The target is a catechol 2,3-dioxygenase-like lactoylglutathione lyase family enzyme, possibly shown here as a single domain.

Target sequence: MERHQGRLIDHVHLRVSDLEASRRFYRAVLQALGHDFTSESAEHFACDELWVDQAEGPVSRVHLAFQAKNRESVHAFHAAALSAGGQDNGGPGERSYHPGYYAAFAFDPDGHNIEAAHHGPRERSASSVVVTAAGSG

Starting binder: SSDYYYRVLVMIFRKEDGEVDLVAAVKEELPDLESALAFAQSAIAEYPLTEAPFELLDADDDDDDDVEAIYMLEVSDDGSGYSAVALITQYRRS

This is the structural model for those sequences.
């Protein structure tokens, strides 16, 4: 059975109460997962589909799961999250969701429940989908 | 040819005035555990961190393709403002 990833969610816009606290948290956890920010400024930071900026009012909490390439990345994510100001919400371990599901959870500075999940050995048709601007021809 | 190789990830954090920065993130692939430990400890030794051992984690006995073992070092901030997380993952060559 094939599962599709990447064709439904175009982006996630996360609003945060303290942009600099969030910038430090997400830089650490994303680097632990092997990612650098793809853009940033005084008013935002982004990594691929994720865009984060300052909320102008109350923050709605969300649960987001990042893909982890292996179990070591799940451990690195969890340790980085706790070191970077996050709050523990579940250490690295197997979950009953399906065989091979390995994940860790931490609350970010706003209480967003952030997860890194590894689903066990899987074949992927590509490491990512590369989108380029239409050529002018 | 060796039956294993090791990947090292060392992250060093600095906390100052309630802010935490990731001041170093180094990665390396090494042929044996001794060299992996030496690399990780050398990177950690550049910072004023409390000494801590690598501990074996039993994270994936039955279901990861290539991983034989995972070792983790975690050094909490003891007042210096520095903390660290390091991982050494032992992979089986295919």
């Amino acid at each position: 059975m094939e599962r599709h990833q990447g064709r439904l969610i175009d982006h996630v816009h996360l609003r945060v109460s303290d942009l600099e606290a969030s910038r430090r948290f997400y830089r650490a956890v994303l680097q632990a997962l092997g990612h650098d920010f793809t853009s940033e400024s005084a008013e935002h930071f982004a990594c691929d589909e994720l865009w984060v900026d300052q909320a102008e009012g109350p923050v709605s909490r969300v649960h987001l799961a990042f893909q982890a390439k292996n179990r070591e990345s799940v451990h690195a994510f969890h340790a980085a999250a706790l070191s970077a100001g996050g709050q523990d919400n579940g250490g690295p371990g197997e979950r009953s969701y399906h065989p091979g599901y390995y994940a860790a959870f931490a609350f970010d500075p706003d209480g967003h429940n952030i997860e890194a999940a590894h689903h066990g050995p899987r074949e992927r048709s590509a490491s990512s989908v590369v989108v380029t601007a239409a050529g002018s021809g | 040819s060796s039956d294993y190789y090791y990947r090292v990830l060392v992250m060093i954090f600095r906390k100052e005035d309630g802010e935490v920065d990731l001041v170093a993130a180094v990665k390396e692939e090494l042929p044996d555990l001794e060299s992996a430990l030496a690399f990780a400890q050398s990177a950690i030794a550049e910072y004023p961190l409390t000494e801590a051992p690598f501990e074996l984690l039993d994270a994936d006995d039955d279901d990861d393709d290539d991983v034989e073992a995972i070792y983790m070092l975690e050094v909490s901030d003891d007042g210096s403002g520095y903390s660290a997380v390091a991982l050494i993952t032992q992979y089986r060559r295919s």

Every structure and every outcome below is computed, not measured, so read each statement about binding as a model's prediction.

## Glutamate in place of Asp78

Asp78 sits in a loop of the binder and has no steady contact with the target. Glutamate keeps the negative charge and adds a little length. Is predicted binding lost with this mutation?

No, it's gained: the variant is predicted to bind better and becomes the incumbent. Glu78 has no steady target contact either, so the contacts don't explain the gain.

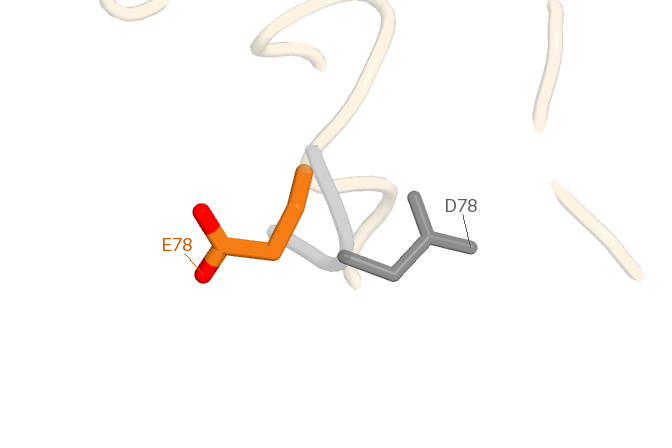
Close-up of glutamate in place of Asp78, old side chain in gray and new one in orange; target residues would be blue, but none is close enough to be drawn. The close-ups each come from a single predicted structure, whose polar contacts are dashed; some don't hold up in repeat predictions, and the text doesn't count them.

## Isoleucine in place of Phe13

Phe13 lies on the binder's first strand, its ring against the target's Ala28, Ala80 and Ser83, all on helical surface. Does isoleucine here undermine what the incumbent is already predicted to do well?

Yes, it undermines it badly. Predicted binding is far worse, and the model no longer settles on a trustworthy placement, so no new contacts can be read. Isoleucine is greasy but has no aromatic ring, which is probably what this spot misses. The incumbent stays.

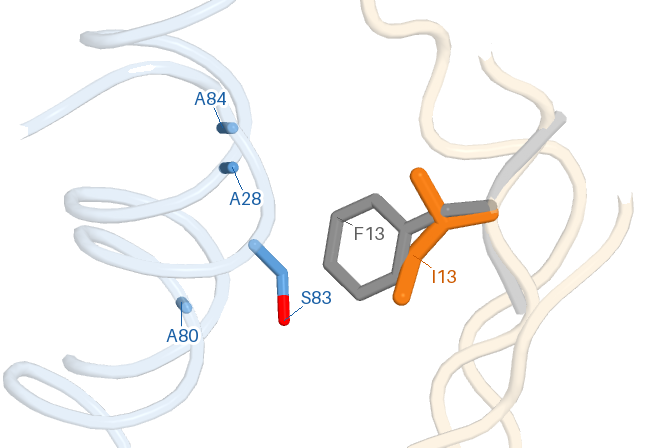
Isoleucine in place of Phe13, with the target's Ala28, Ser83, Ala80 and Ala84.

## Leucine in place of Phe13

The same phenylalanine, touching the same Ala28, Ala80 and Ser83 of the target, now gives way to leucine, another greasy side chain with a different shape. Would you say the binder is now predicted to attach better than before?

No, it attaches far less well in the prediction, and again its placement can't be trusted. Leucine, like isoleucine, lacks the flat ring, so the same inference holds. The incumbent is unchanged.

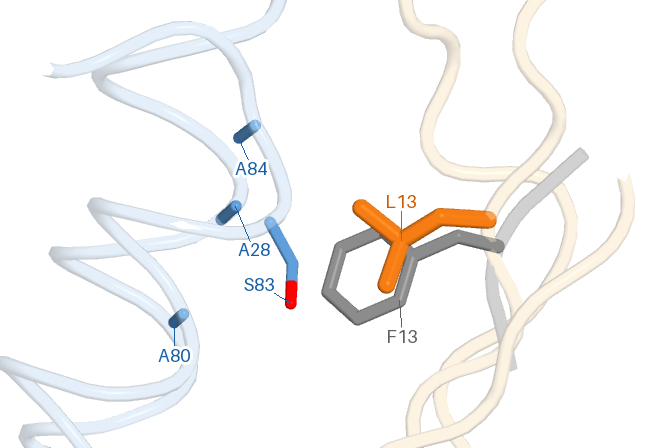
Leucine in place of Phe13, with the target's Ala28, Ala80, Ser83 and Ala84.

## Isoleucine in place of Phe13, with glutamate in place of Asp62

This variant pairs two mutations. Phe13 touches the target's Ala28, Ala80 and Ser83; Asp62, in an acidic loop of the binder, has no steady target contact. Is predicted binding lost with the pair?

Yes, binding is predicted to decline sharply, with no reliable placement for either new residue. Isoleucine at 13 fares just as badly without a partner, so the missing ring probably matters here too. What Glu62 contributes can't be separated out. The incumbent stays.

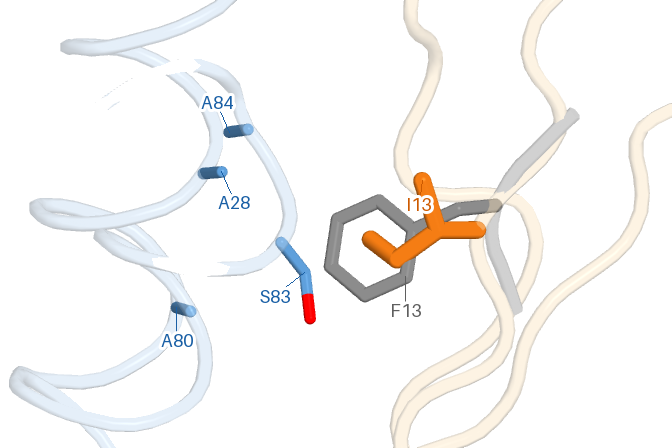
Isoleucine in place of Phe13, from the variant that also changes Asp62, with the target's Ala28, Ala80, Ser83 and Ala84.

## Lysine in place of Glu19

Glu19, on the binder's second strand, rests against the target's Arg24 and forms a salt bridge with it. Lysine reverses the charge, setting positive beside positive. Does that undermine what the incumbent is predicted to do well?

No, it builds on it: predicted binding is better, and this variant is the new incumbent. The salt bridge is gone, though Lys19 still lies against Arg24, and the binder's Met11 now also reaches the target's Ala28. Charge alone would suggest the opposite result, so the contacts leave this gain largely unexplained.

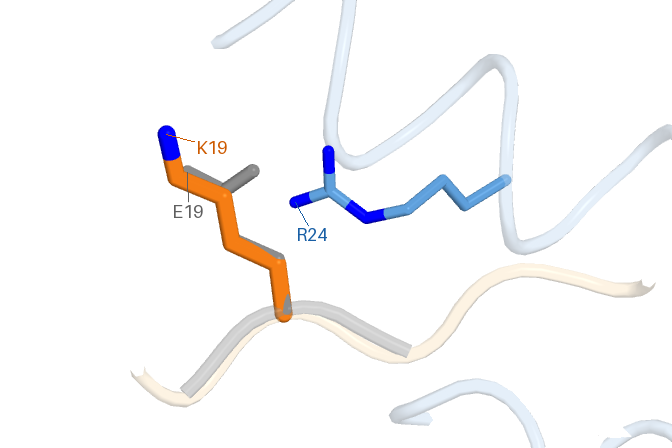
Lysine in place of Glu19, beside the target's Arg24.

## Isoleucine in place of Arg7, with glutamine in place of Phe13

Both residues are on the first strand. Arg7 only grazes the target's Asn70 and Glu72, while Phe13 sits firmly against Ala28, Ala80 and Ser83. Glutamine is polar and has no ring. With both mutations in place, is the binder predicted to attach better than before?

No, it attaches far less well, and the model can't place the binder with confidence. A polar, ringless side chain probably suits the alanine-lined surface poorly, but the loss of Arg7's charge may contribute as well. The incumbent holds.

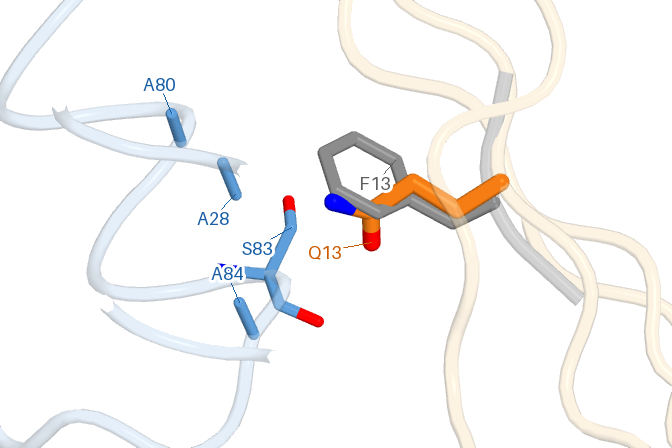
Glutamine in place of Phe13, from the variant that also changes Arg7, with the target's Ala28, Ala80, Ser83 and Ala84.

## Valine in place of Leu57

Leu57, on the binder's third strand, lies against the target's His75. Valine is also greasy, but smaller. Is predicted binding lost with this trim?

No, it's gained, and the variant takes over as the incumbent. Val57 still touches His75. Elsewhere, the binder's Asp64 forms a salt bridge with the target's Arg71, while Met11 loses Ala28 and Tyr91 loses a hydrogen bond to Asn70. The new pairing of opposite charges may outweigh those losses.

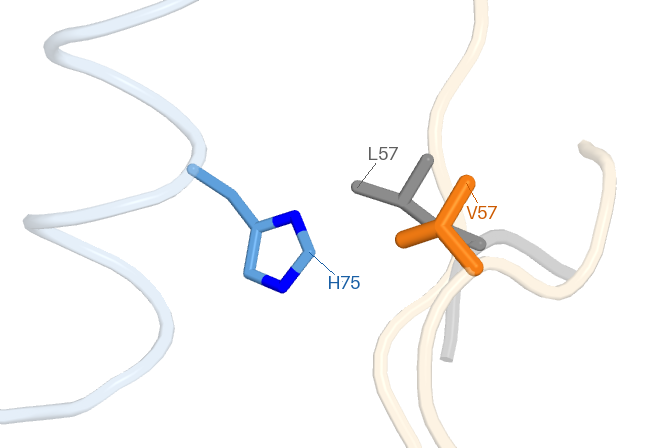
Valine in place of Leu57, beside the target's His75.

## Histidine in place of Met11

Met11, on the first strand, lies against the target's Ala32 and Ala80. Histidine is more polar. Does it undermine the incumbent's predicted strengths?

Yes, severely: predicted binding is far worse. His11 keeps Ala32 but not Ala80, and the salt bridge between the binder's Asp64 and the target's Arg71 disappears too. A polar ring is probably a poor match for a surface of small, greasy alanines. The incumbent stays.

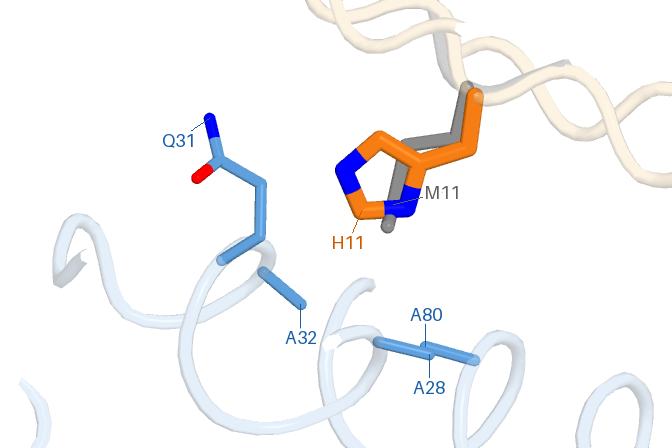
Histidine in place of Met11, with the target's Ala28, Gln31, Ala32 and Ala80.

## Leucine in place of Ala25, with arginine in place of Leu33

Ala25, on the second strand, just brushes the target's Gln31. Leu33, on the binder's first helix, has no steady target contact. One mutation enlarges a greasy side chain; the other swaps a greasy one for a positive charge. Is the binder now predicted to attach better than before?

Yes, it attaches better, and both mutations carry forward in the new incumbent. Leu25 now sits properly against Gln31, while Arg33 has no steady contact. The larger side chain at 25 may help by covering more of the target, but the two changes were never separated, so neither earns the credit.

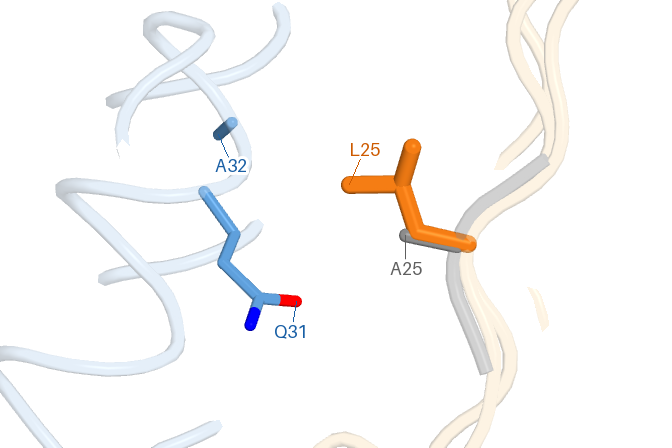
Leucine in place of Ala25, from the variant that also changes Leu33, with the target's Gln31 and Ala32.

## Methionine in place of Leu22

Leu22, on the second strand, lies against the target's Ala28 and Gln31. Methionine is similarly greasy, but longer and more flexible. Is predicted binding lost?

Yes, binding is predicted to fall a long way. Met22 touches the same two residues, yet its neighbors suffer: Met11 loses Ala80, Asp21 loses Arg24 and Leu25 loses Gln31, while Arg7 gains Glu72. The different shape may disturb the packing around it. The incumbent stays.

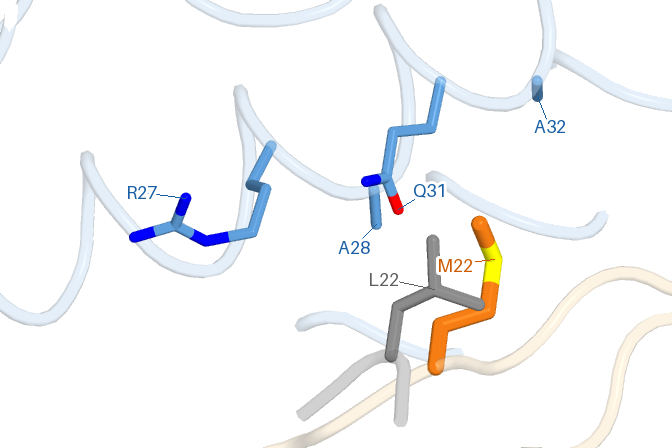
Methionine in place of Leu22, with the target's Arg27, Ala28, Gln31 and Ala32.

## Threonine in place of Asp60

Asp60 belongs to the acidic loop and has no steady target contact in the incumbent. Threonine removes its negative charge. Does that undermine what the incumbent is predicted to do well?

No, it keeps pace: predicted binding is about the same. Thr60 has no steady contact either, which fits a position where the side chain matters little. With nothing clearly gained, the incumbent stays.

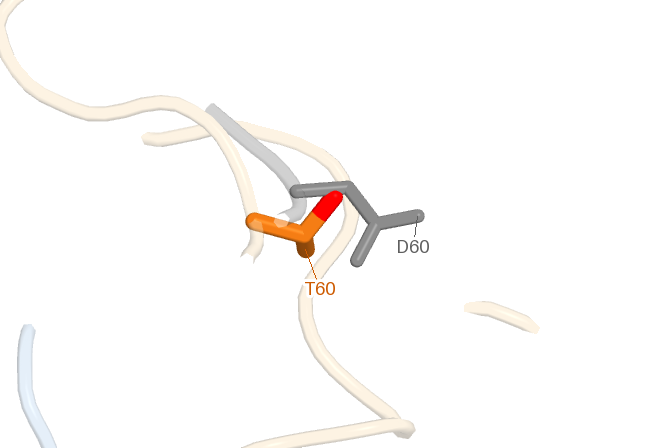
Threonine in place of Asp60, where no target residue is close enough to be drawn.

## Glutamine in place of Met11

Met11 now lies against the target's Ala32, Ala76 and Ala80. Glutamine is close to methionine in length, but polar. Is the variant predicted to attach better than the incumbent?

No, it attaches far less well. Gln11 only skims the three alanines that methionine held. With length nearly matched, polarity is the likely problem, which agrees with the histidine result. The incumbent stays.

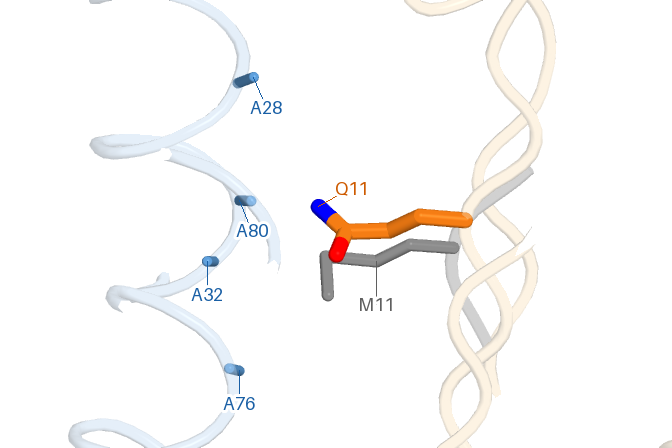
Glutamine in place of Met11, with the target's Ala28, Ala32, Ala76 and Ala80.

## Valine in place of Leu22

Leu22 still touches the target's Ala28 and Gln31. Valine is greasy too, but shorter. Is predicted binding lost?

Yes, it declines, plainly though not as steeply as with methionine. Val22 keeps Ala28 but no longer reaches Gln31, and Met11 loses Ala76. The smaller side chain probably leaves part of the surface uncovered. The incumbent stays.

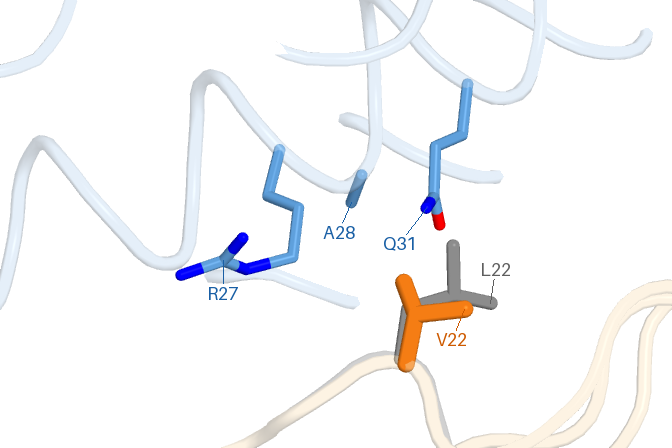
Valine in place of Leu22, with the target's Arg27, Ala28 and Gln31.

## Glutamate in place of Ile70

Ile70, on the fourth strand, lies against the target's Arg71 and Glu72. Glutamate brings a negative charge between a positive residue and a negative one. Does it undermine the incumbent's predicted strengths?

Yes, heavily. Predicted binding is far worse and the whole binder shifts on the target. Glu70 touches Glu72 but not Arg71; Met11 trades Ala76 and Ala80 for Ala28, and Lys19 loses Arg24. New contacts by Leu9 and Phe13 don't make up for it. Repulsion between the two glutamates is a likely cause. The incumbent stays.

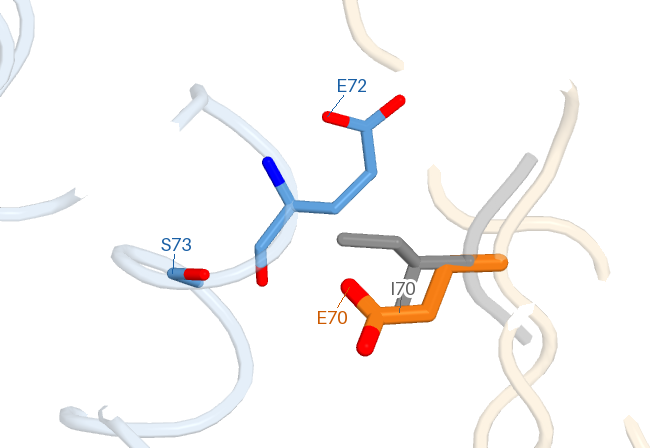
Glutamate in place of Ile70, with the target's Glu72 and Ser73.

## Phenylalanine in place of Met11, with isoleucine in place of Asp61

Met11 lies against the target's Ala32, Ala76 and Ala80. Asp61, in the acidic loop, sits near the target's Glu94, negative beside negative. The pair offers a greasy ring at 11 and removes the like charge at 61. Is the binder predicted to attach better?

No, it attaches less well. Phe11 touches the same three alanines, and the loop even gains contacts: Asp58 with Tyr102, Asp60 with Arg71 and Asp65 with His118. Only Val20's contact with Ser83 is lost. The contacts don't account for the decline, and neither mutation can be blamed alone. The incumbent stays.

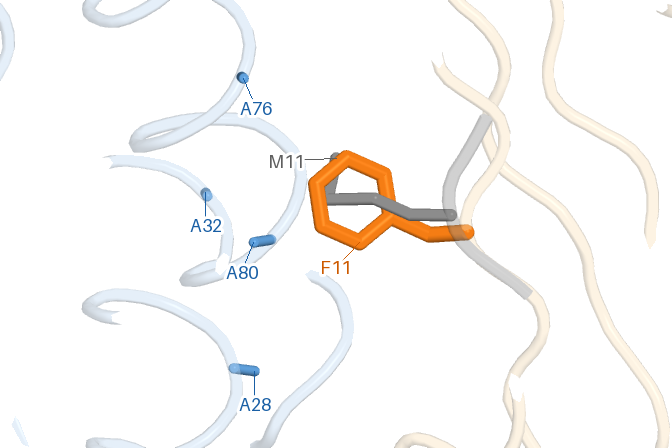
Phenylalanine in place of Met11, from the variant that also changes Asp61, with the target's Ala28, Ala32, Ala76 and Ala80.

## Isoleucine in place of Leu25

Leu25 lies against the target's Gln31. Isoleucine has the same size and greasiness, branched differently. Is predicted binding lost?

No, it's preserved, at about the same level. Ile25 also lies against Gln31, so similar bulk probably serves equally well here. The incumbent stays.

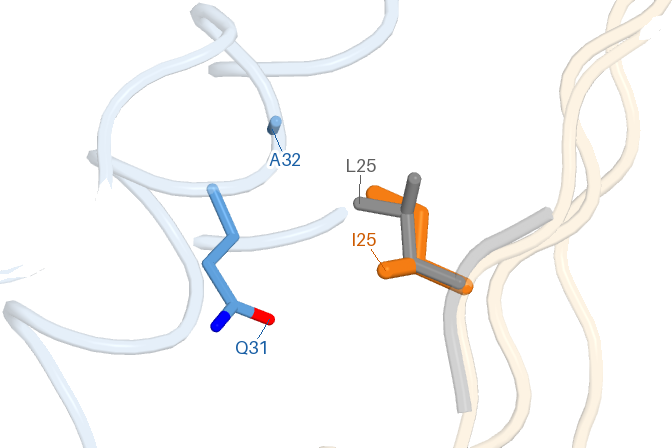
Isoleucine in place of Leu25, with the target's Gln31 and Ala32.

## Tyrosine in place of Leu9

Leu9, on the first strand, only lightly touches the target's Ala32 and Ala76. Tyrosine is much larger and can form hydrogen bonds. Does it undermine what the incumbent is predicted to do well?

Yes, badly: predicted binding is far worse. This happens even though Tyr9's side chain hydrogen-bonds to the backbone of Gln31 and Ala32 and lies against Ala76. Met11 loses Ala80, Asp21 loses Arg24 and Leu25 loses Gln31. The extra bulk probably disrupts neighbors worth more than the new bonds. The incumbent stands.

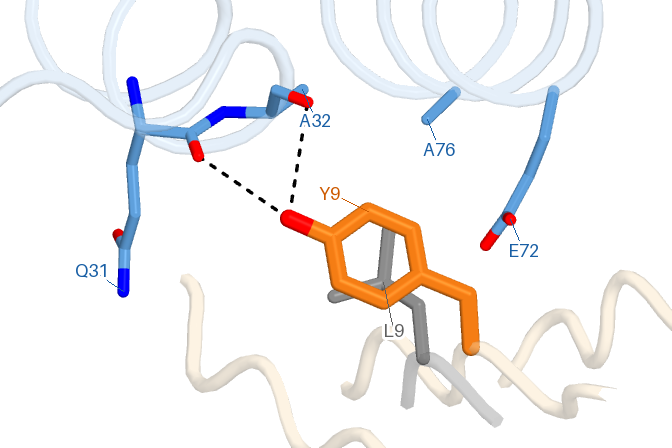
Tyrosine in place of Leu9, with the target's Gln31, Ala32, Glu72 and Ala76.

## The best design

The best design overall carries Lys19, Leu25, Arg33, Val57 and Glu78, and is predicted to bind far better than the starting binder.

Final binder: SSDYYYRVLVMIFRKEDGKVDLVALVKEELPDRESALAFAQSAIAEYPLTEAPFELVDADDDDDDDVEAIYMLEVSDEGSGYSAVALITQYRRS

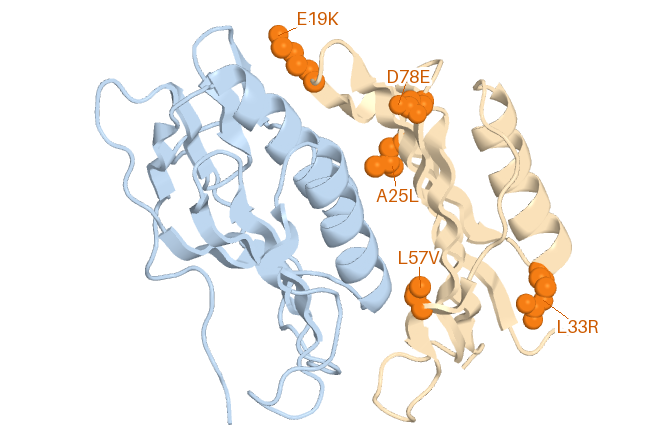
The whole final complex, target in pale blue and binder in pale orange, with the side chains that differ from the start as orange spheres.

## What this target wants from a binder

The predictions favor a greasy face set against the target's alanine-rich helical surface. Position 13 needs phenylalanine: every replacement tried, greasy or polar, ruins the predicted placement. Position 11 favors methionine. Polar side chains fail there, while phenylalanine remains in doubt because it was tried only alongside another change. Position 22 favors leucine over both methionine and valine, so shape matters as well as greasiness. Position 9 should stay modest in size, since tyrosine's new hydrogen bonds don't repay the contacts lost around it.

At the edges, leucine or isoleucine suits position 25 beside Gln31, though the benefit over alanine came together with Arg33. Valine is favored over leucine at 57, against His75. Position 70 wants a greasy residue, not an acid facing Glu72. Lysine is favored at 19 despite the nearby Arg24, for reasons the contacts don't settle. In the acidic loop, position 60 tolerates threonine, and the aspartates at 58 and 64 can pair with Arg71 in some of the models.

Above all, avoid polar groups against the alanines, and don't judge a mutation by its own new contacts alone: several variants kept or gained contacts at the mutated position and were still predicted to bind less well.